Engineer: A lone tryptophan stands out on the strands of this site, which belongs to a DUF3558 domain-containing protein. The target sequence is: MPEPPTAVTGIPVSWIERTTQGWPDSDGHGATMPVLGRGDCLLADAPPELLGRTAEITDVGWGPYGDDSASDTAFRYVCDLWAPDAYAGSLQLIKTGSDDQARETVEQFTDQPSTDVQDNSVETVQSGELDVQVLSRWYPTNPQGEYQALYFDEAAGAIAVLEVNSLDEDQYGQLSPRQVADALVASFSES

The starting minibinder, 63 residues long, is: MILIIYFFYKDKGKEKKITVELDIPDDLTEEEVKKIALLERAEMKRKLNNINVSYVFEVEPSQ

Folding the sequences together gives this model.
């Protein structure tokens, strides 16, 4: 008898457990910035399918988050996404040290008005049962774009972010906030 | 060529700017320059511990 599919309810406990276990002994603990190197991503085995090219996860590691670089509770874990010859984005987990830090992080993410050098919009996309904040950013002067999908898991005290970069208007226009939100949430089911 | 990148971010609610200059080969295409600038932004986001770093860049001849 096949097992019924498990609904995605939030950031996987395994993401929290693996990254928390590794944080104190990581090269990023006590550092001033994330320290990345070759390794297996603790969050996902493969890059999101939406990248449209043969992307890989190649560089991973921990860094501080917030003012205390050796905090027992707050850190970020980053997996860089690469396509041949190009940085394609990242998948990351932020473990926050307090509810206030988490709320400030989400507020800063959503408060991104357009400027004379970037066209920004932020919208909430419901993916399954989860509300995902998606930033769409276009750089008209240096034509290129990016999408960032953010999910705040309040019960876990953690934030997940998927960044996807576009090198030109065609790549940017082939994606949508819905697709990037869905890609983030999909990563929660098989990480 | 000289690639000049202007990074913009907020730190504790205050607007900040960092400028970086890189010597790059003179024969790079616009696409290749964009890839370098994009990588530099990714590195800056890590250095600043900030997911919201934006930029603009320009290229000038070195001689």

Analyst: The binder meets the site mainly through its first helix, the following loop and its third strand. All structures and outcomes here are computed predictions about the interface, not measurements.

Engineer: With that start as the baseline, does a design with N49->Y and Y55->V outperform it?

Analyst: No, it is predicted to bind far worse. In the loop, N49 hydrogen-bonds to the target's R76 and P64 backbone, whereas tyrosine reaches the target's T32 instead. On the third strand, valine gives up Y55's packing on target Y139 and hydrogen bond to target Q144. Either loss could matter.

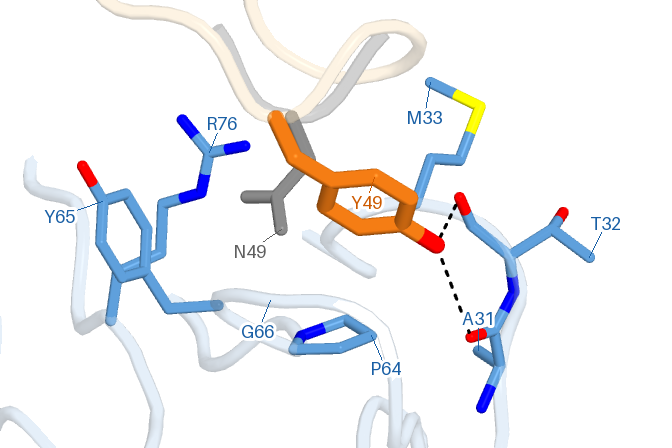
N49->Y, with the old side chain gray, the new one orange and target residues, including T32, P64 and R76, blue. Here and below, any dashes link polar atoms that lie close in one sampled model; the text follows the consensus of the predictions, so the two can differ.

Engineer: Would L38->Y with K45->R bind less well than the baseline?

Analyst: Yes, predicted binding is weaker. Helix position 45 keeps its salt bridge to target E163, but position 38 leaves target Y87 and the binder shifts. Tyrosine may be too bulky for leucine's place.

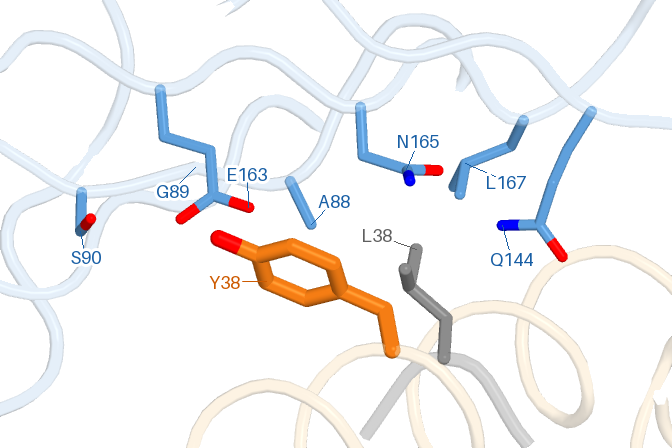
L38->Y beside target A88, G89, E163 and N165.

Engineer: What is the net effect of N49->R and S54->R?

Analyst: A loss in predicted binding. R49 bonds to the target's backbone at T32 and G66, dropping the link to target R76. On the third strand, R54 loses serine's hydrogen bond to target Q118 and lies against target R137. Added positive charge may sit poorly near these target arginines.

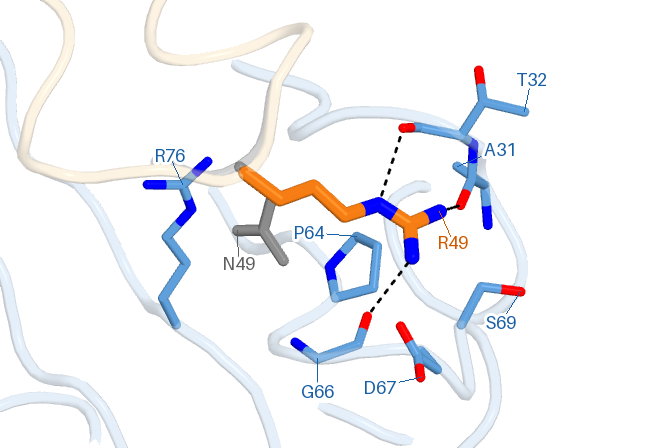
N49->R near target T32, P64, G66 and R76.

Engineer: With K34->R and L39->M, would the complex be more or less stable?

Analyst: About equally stable, as modelled. In the helix, R34 trades a hydrogen bond to target P143 for bonds to target Q144 and L167. Methionine covers the target's tryptophan, W82, as leucine does, so the exchange looks even.

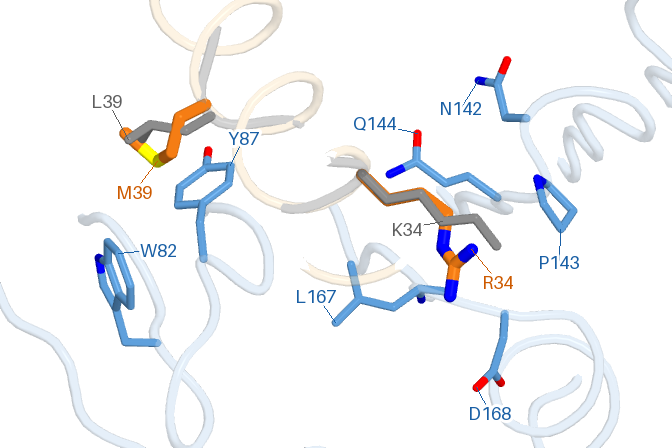
K34->R and L39->M with target W82, Y87, P143 and L167.

Engineer: Does I51->V with Y55->F beat the baseline?

Analyst: No, they are predicted to perform alike. Loop position 51 loses a backbone hydrogen bond to target Q148 but touches target T105 and F109. F55 stays on target Y139, without a hydroxyl for target Q144. Gains and losses may cancel.

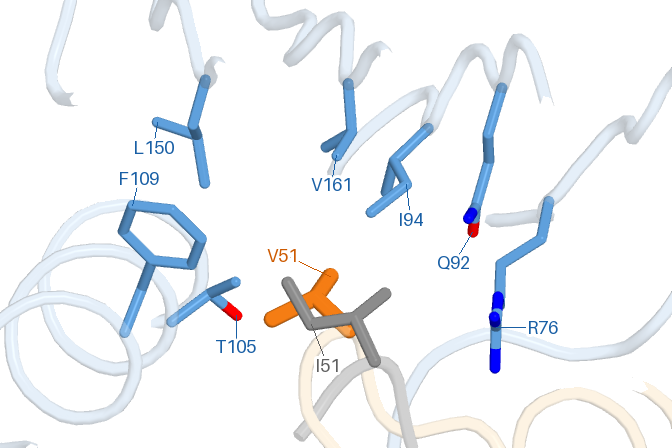
I51->V near target T105, F109, L150 and V161.

Engineer: Would L38->F with N49->Y weaken binding?

Analyst: Yes, the predicted loss is large. The baseline's L38 rests on target Y87 and N165, and its N49 bonds to target R76. Two added rings may crowd the interface, but this design cannot be placed reliably, so its contacts are unknown.

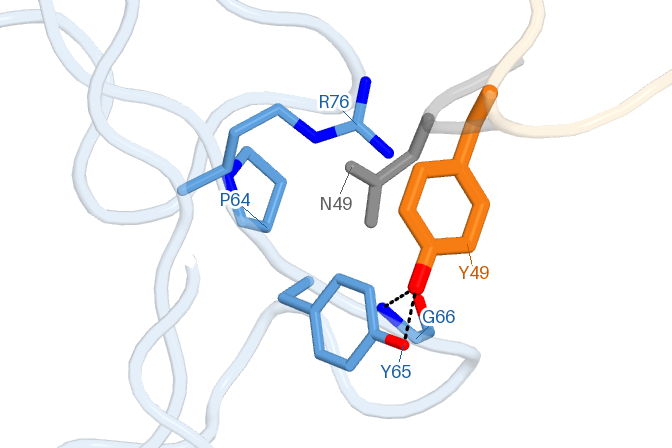
N49->Y with target P64, Y65, G66 and R76.

Engineer: What do A42->L and R46->I do to binding overall?

Analyst: They bring a large predicted loss. In the baseline helix, small A42 sits against target Y87, and R46 pairs with target D80. Crowding and a missing salt bridge are plausible causes, though the new arrangement is too uncertain to tell.

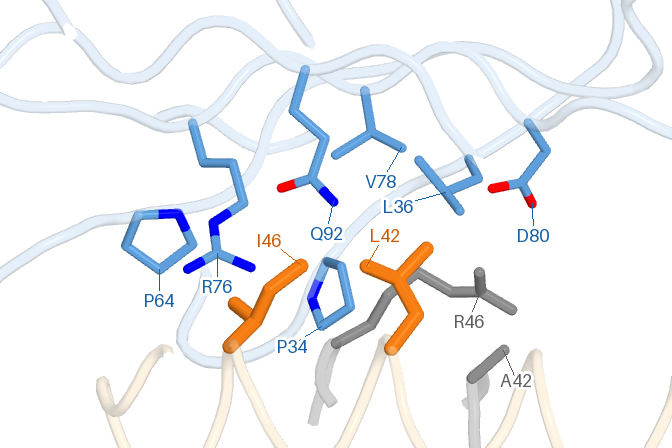
A42->L and R46->I with target P34, L36 and D80.

Engineer: If L39->D and N52->F go in, does the complex gain or lose stability?

Analyst: Its computed stability hardly moves. Aspartate largely lets go of target W82, while loop position 52 leaves target Q112 for target Q108 and F109. A new salt bridge from binder K35 to target D85 may help compensate.

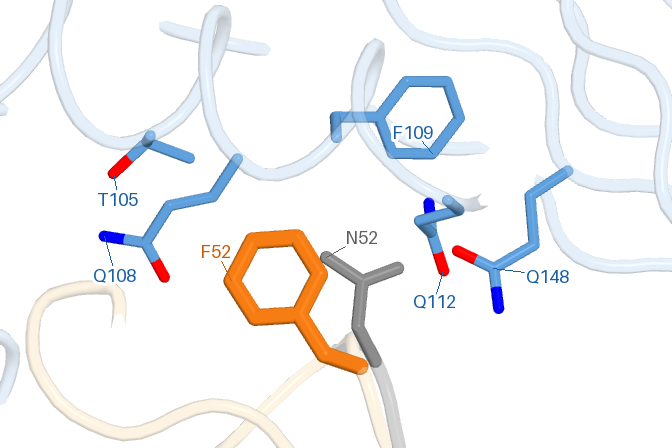
N52->F beside target Q108, F109 and Q112.

Engineer: Does a design with K12->F and L39->F bind better than the baseline?

Analyst: No, the predictions are similar. Loop residue K12's salt bridge to target D67 disappears, and F39 lies on target W82 and Y87. That bridge seems dispensable, and position 39 looks tolerant.

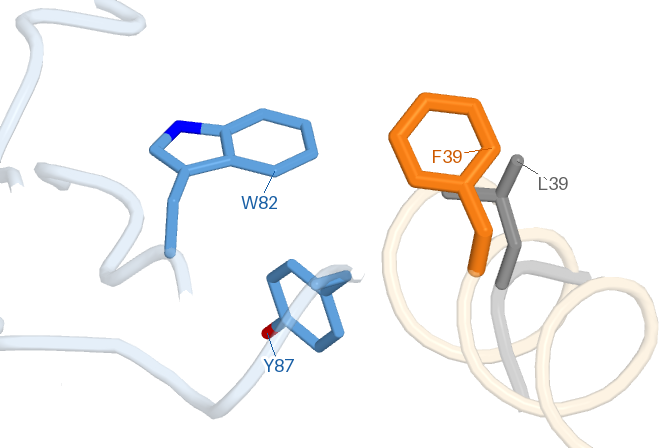
L39->F beside target W82 and Y87.

Engineer: Would S54->E with V56->A hold the target less well?

Analyst: Yes, less well in the prediction. E54 loses serine's hydrogen bond to target Q118 and its contact with target Y139. Alanine still touches target V117, but offers less nonpolar surface. Both swaps could loosen the third strand's grip.

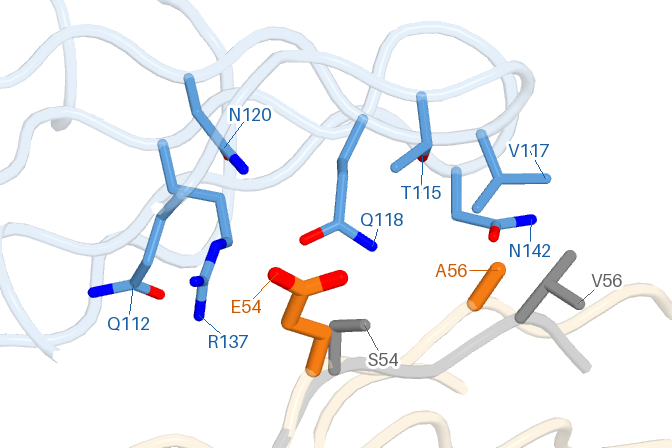
S54->E and V56->A near target T115, V117 and Q118.

Engineer: What is the net result of K10->F and F57->P?

Analyst: Predicted binding falls sharply. The swaps remove the first-strand charge that pairs with target D111 and put proline where the backbone bonds to target N142. Proline lacks an amide hydrogen and often disrupts strands, but no dependable structure confirms that here.

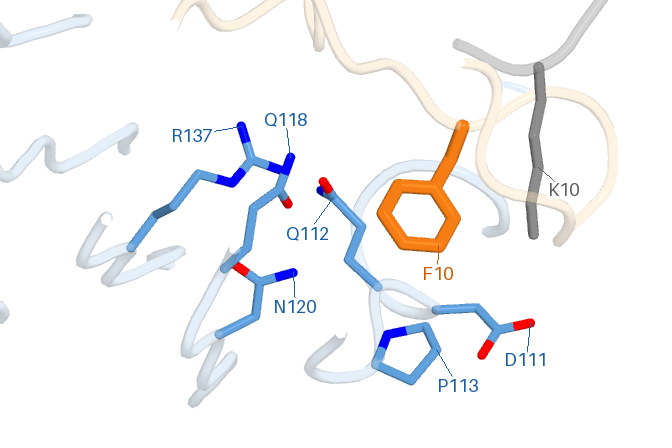
K10->F with target D111, Q112 and P113.

Engineer: Would K34->F and Y55->L make the complex more or less stable?

Analyst: Much less stable, by prediction. Neither new side chain can form the baseline's hydrogen bonds to target P143 and Q144. That may contribute, although the binder's placement is unresolved.

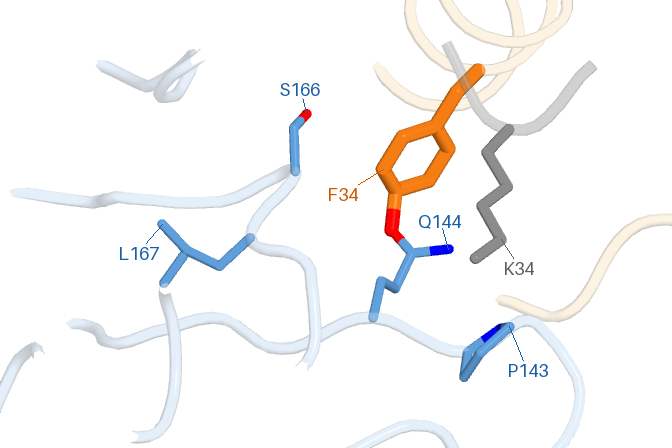
K34->F with target P143, Q144 and L167.

Engineer: Does K34->R with K45->A outperform the baseline?

Analyst: No, expected binding is about the same. R34 again bonds to target Q144 and L167, while alanine abandons the salt bridge to target E163. Either that bridge adds little or the new contacts offset it.

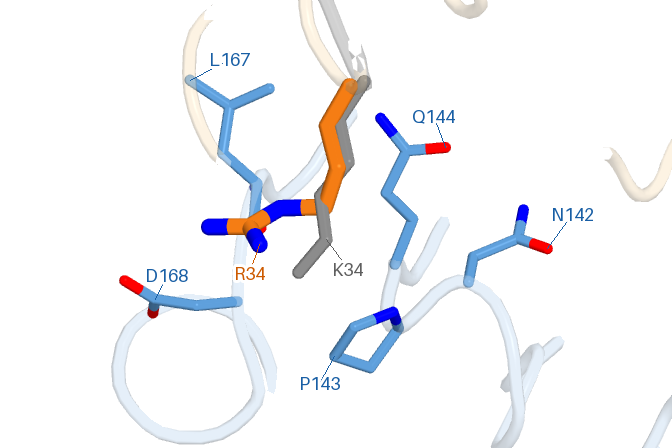
K34->R beside target N142, P143, Q144 and L167.

Engineer: Would I51->F with F57->Y bind less well?

Analyst: No, it is predicted to bind far better, and both swaps enter the baseline. Where isoleucine offers a backbone hydrogen bond to target Q148, F51 nestles among the target's T105, F109, L150 and V161. Y57 keeps the same contacts with target N142. Filling that largely nonpolar pocket is the likelier explanation, though the swaps are not separated.

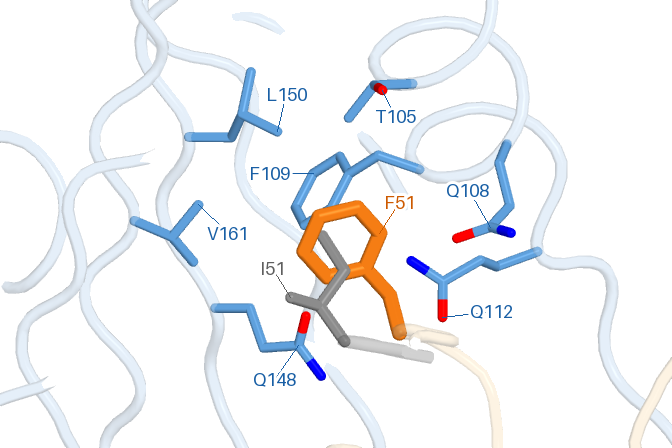
I51->F among target T105, F109, L150 and V161.

Engineer: What is the net effect of R41->H and S54->Q?

Analyst: A gain in predicted binding, so both are carried forward. In the helix, H41 gives up salt bridges to target E146 and E163, but also removes a positive charge close to target R137. Q54 extends serine's contact with target Q118 to target V117 and T115, hydrogen-bonding to the latter. Less repulsion, longer reach or both may help.

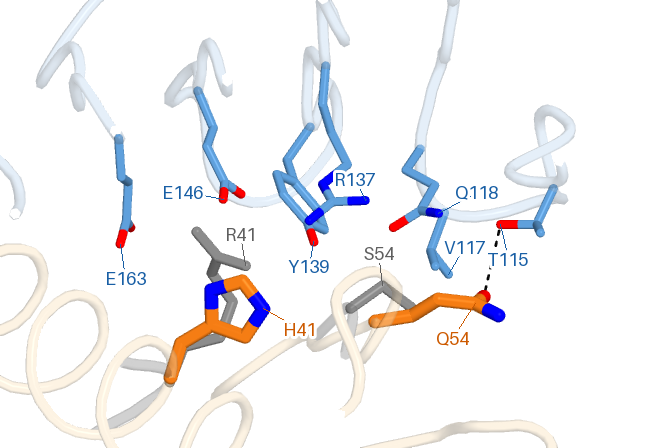
R41->H and S54->Q with target T115, V117, R137 and E146.

Engineer: With F51->P and Y57->F, is the complex more or less stable?

Analyst: Far less stable, as modelled. Proline loses F51's pocket contacts and its backbone hydrogen bonds to target Q108, R137 and Q148. Position 57 holds target N142 as before, which points toward position 51 as the cause.

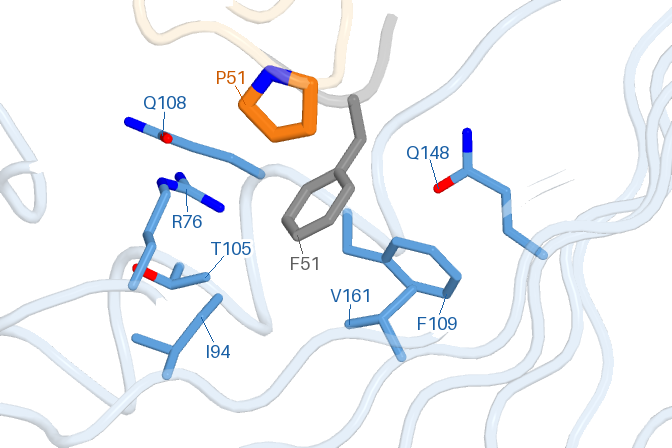
F51->P near target R76, Q108, F109 and Q148.

Engineer: Does H41->R with N49->S improve on the baseline?

Analyst: No, it is predicted to underperform. Arginine regains a salt bridge to target E146, along with the closeness to target R137. Serine keeps the bond to target R76 but loses contact with target Y65 and Q108. Either swap could be responsible.

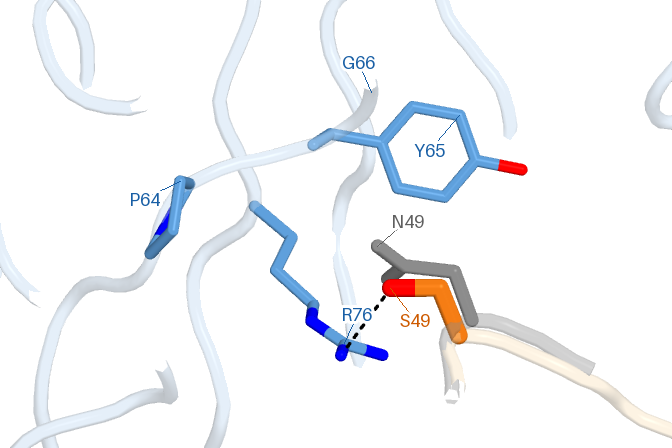
N49->S beside target P64, Y65 and R76.

Engineer: Which design comes out best overall?

Analyst: The one carrying R41->H, I51->F, S54->Q and F57->Y. It is predicted to bind far better than the start, with a confidently modelled interface. Its sequence is: MILIIYFFYKDKGKEKKITVELDIPDDLTEEEVKKIALLEHAEMKRKLNNFNVQYVYEVEPSQ

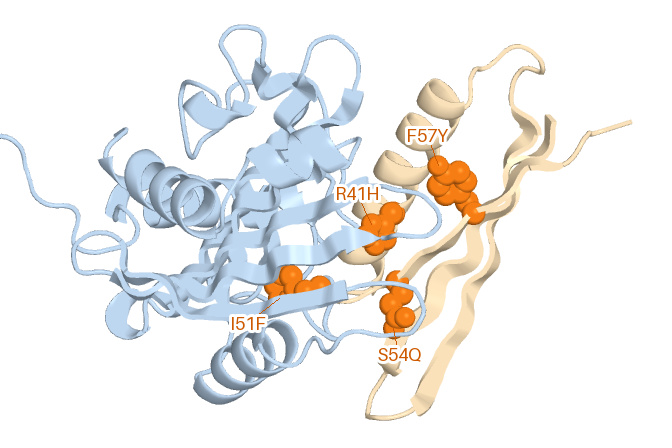
The whole final complex, with the target pale blue, the binder pale orange and side chains that differ from the start as orange spheres.

Engineer: So what does this target want from a binder?

Analyst: The swaps come in pairs, so single-position lessons are inferences. In the binder's loop, the predictions favor phenylalanine at 51, filling the pocket by target F109, and asparagine at 49, bonding to target R76 while resting on target Y65. Every design replacing N49 fares worse.

On the third strand, they favor neutral, polar glutamine at 54, an aromatic ring at 55 against target Y139, valine at 56 on target V117, and a backbone at 57 free to bond to target N142.

Along the helix, they favor lysine or arginine at 34, leucine at 38, histidine over arginine at 41, small alanine at 42, and arginine at 46 facing target D80. Positions 12, 39 and 45 appear more forgiving. The predictions argue against proline at 51 or 57, rings at 38 or 49, and either charge at 54.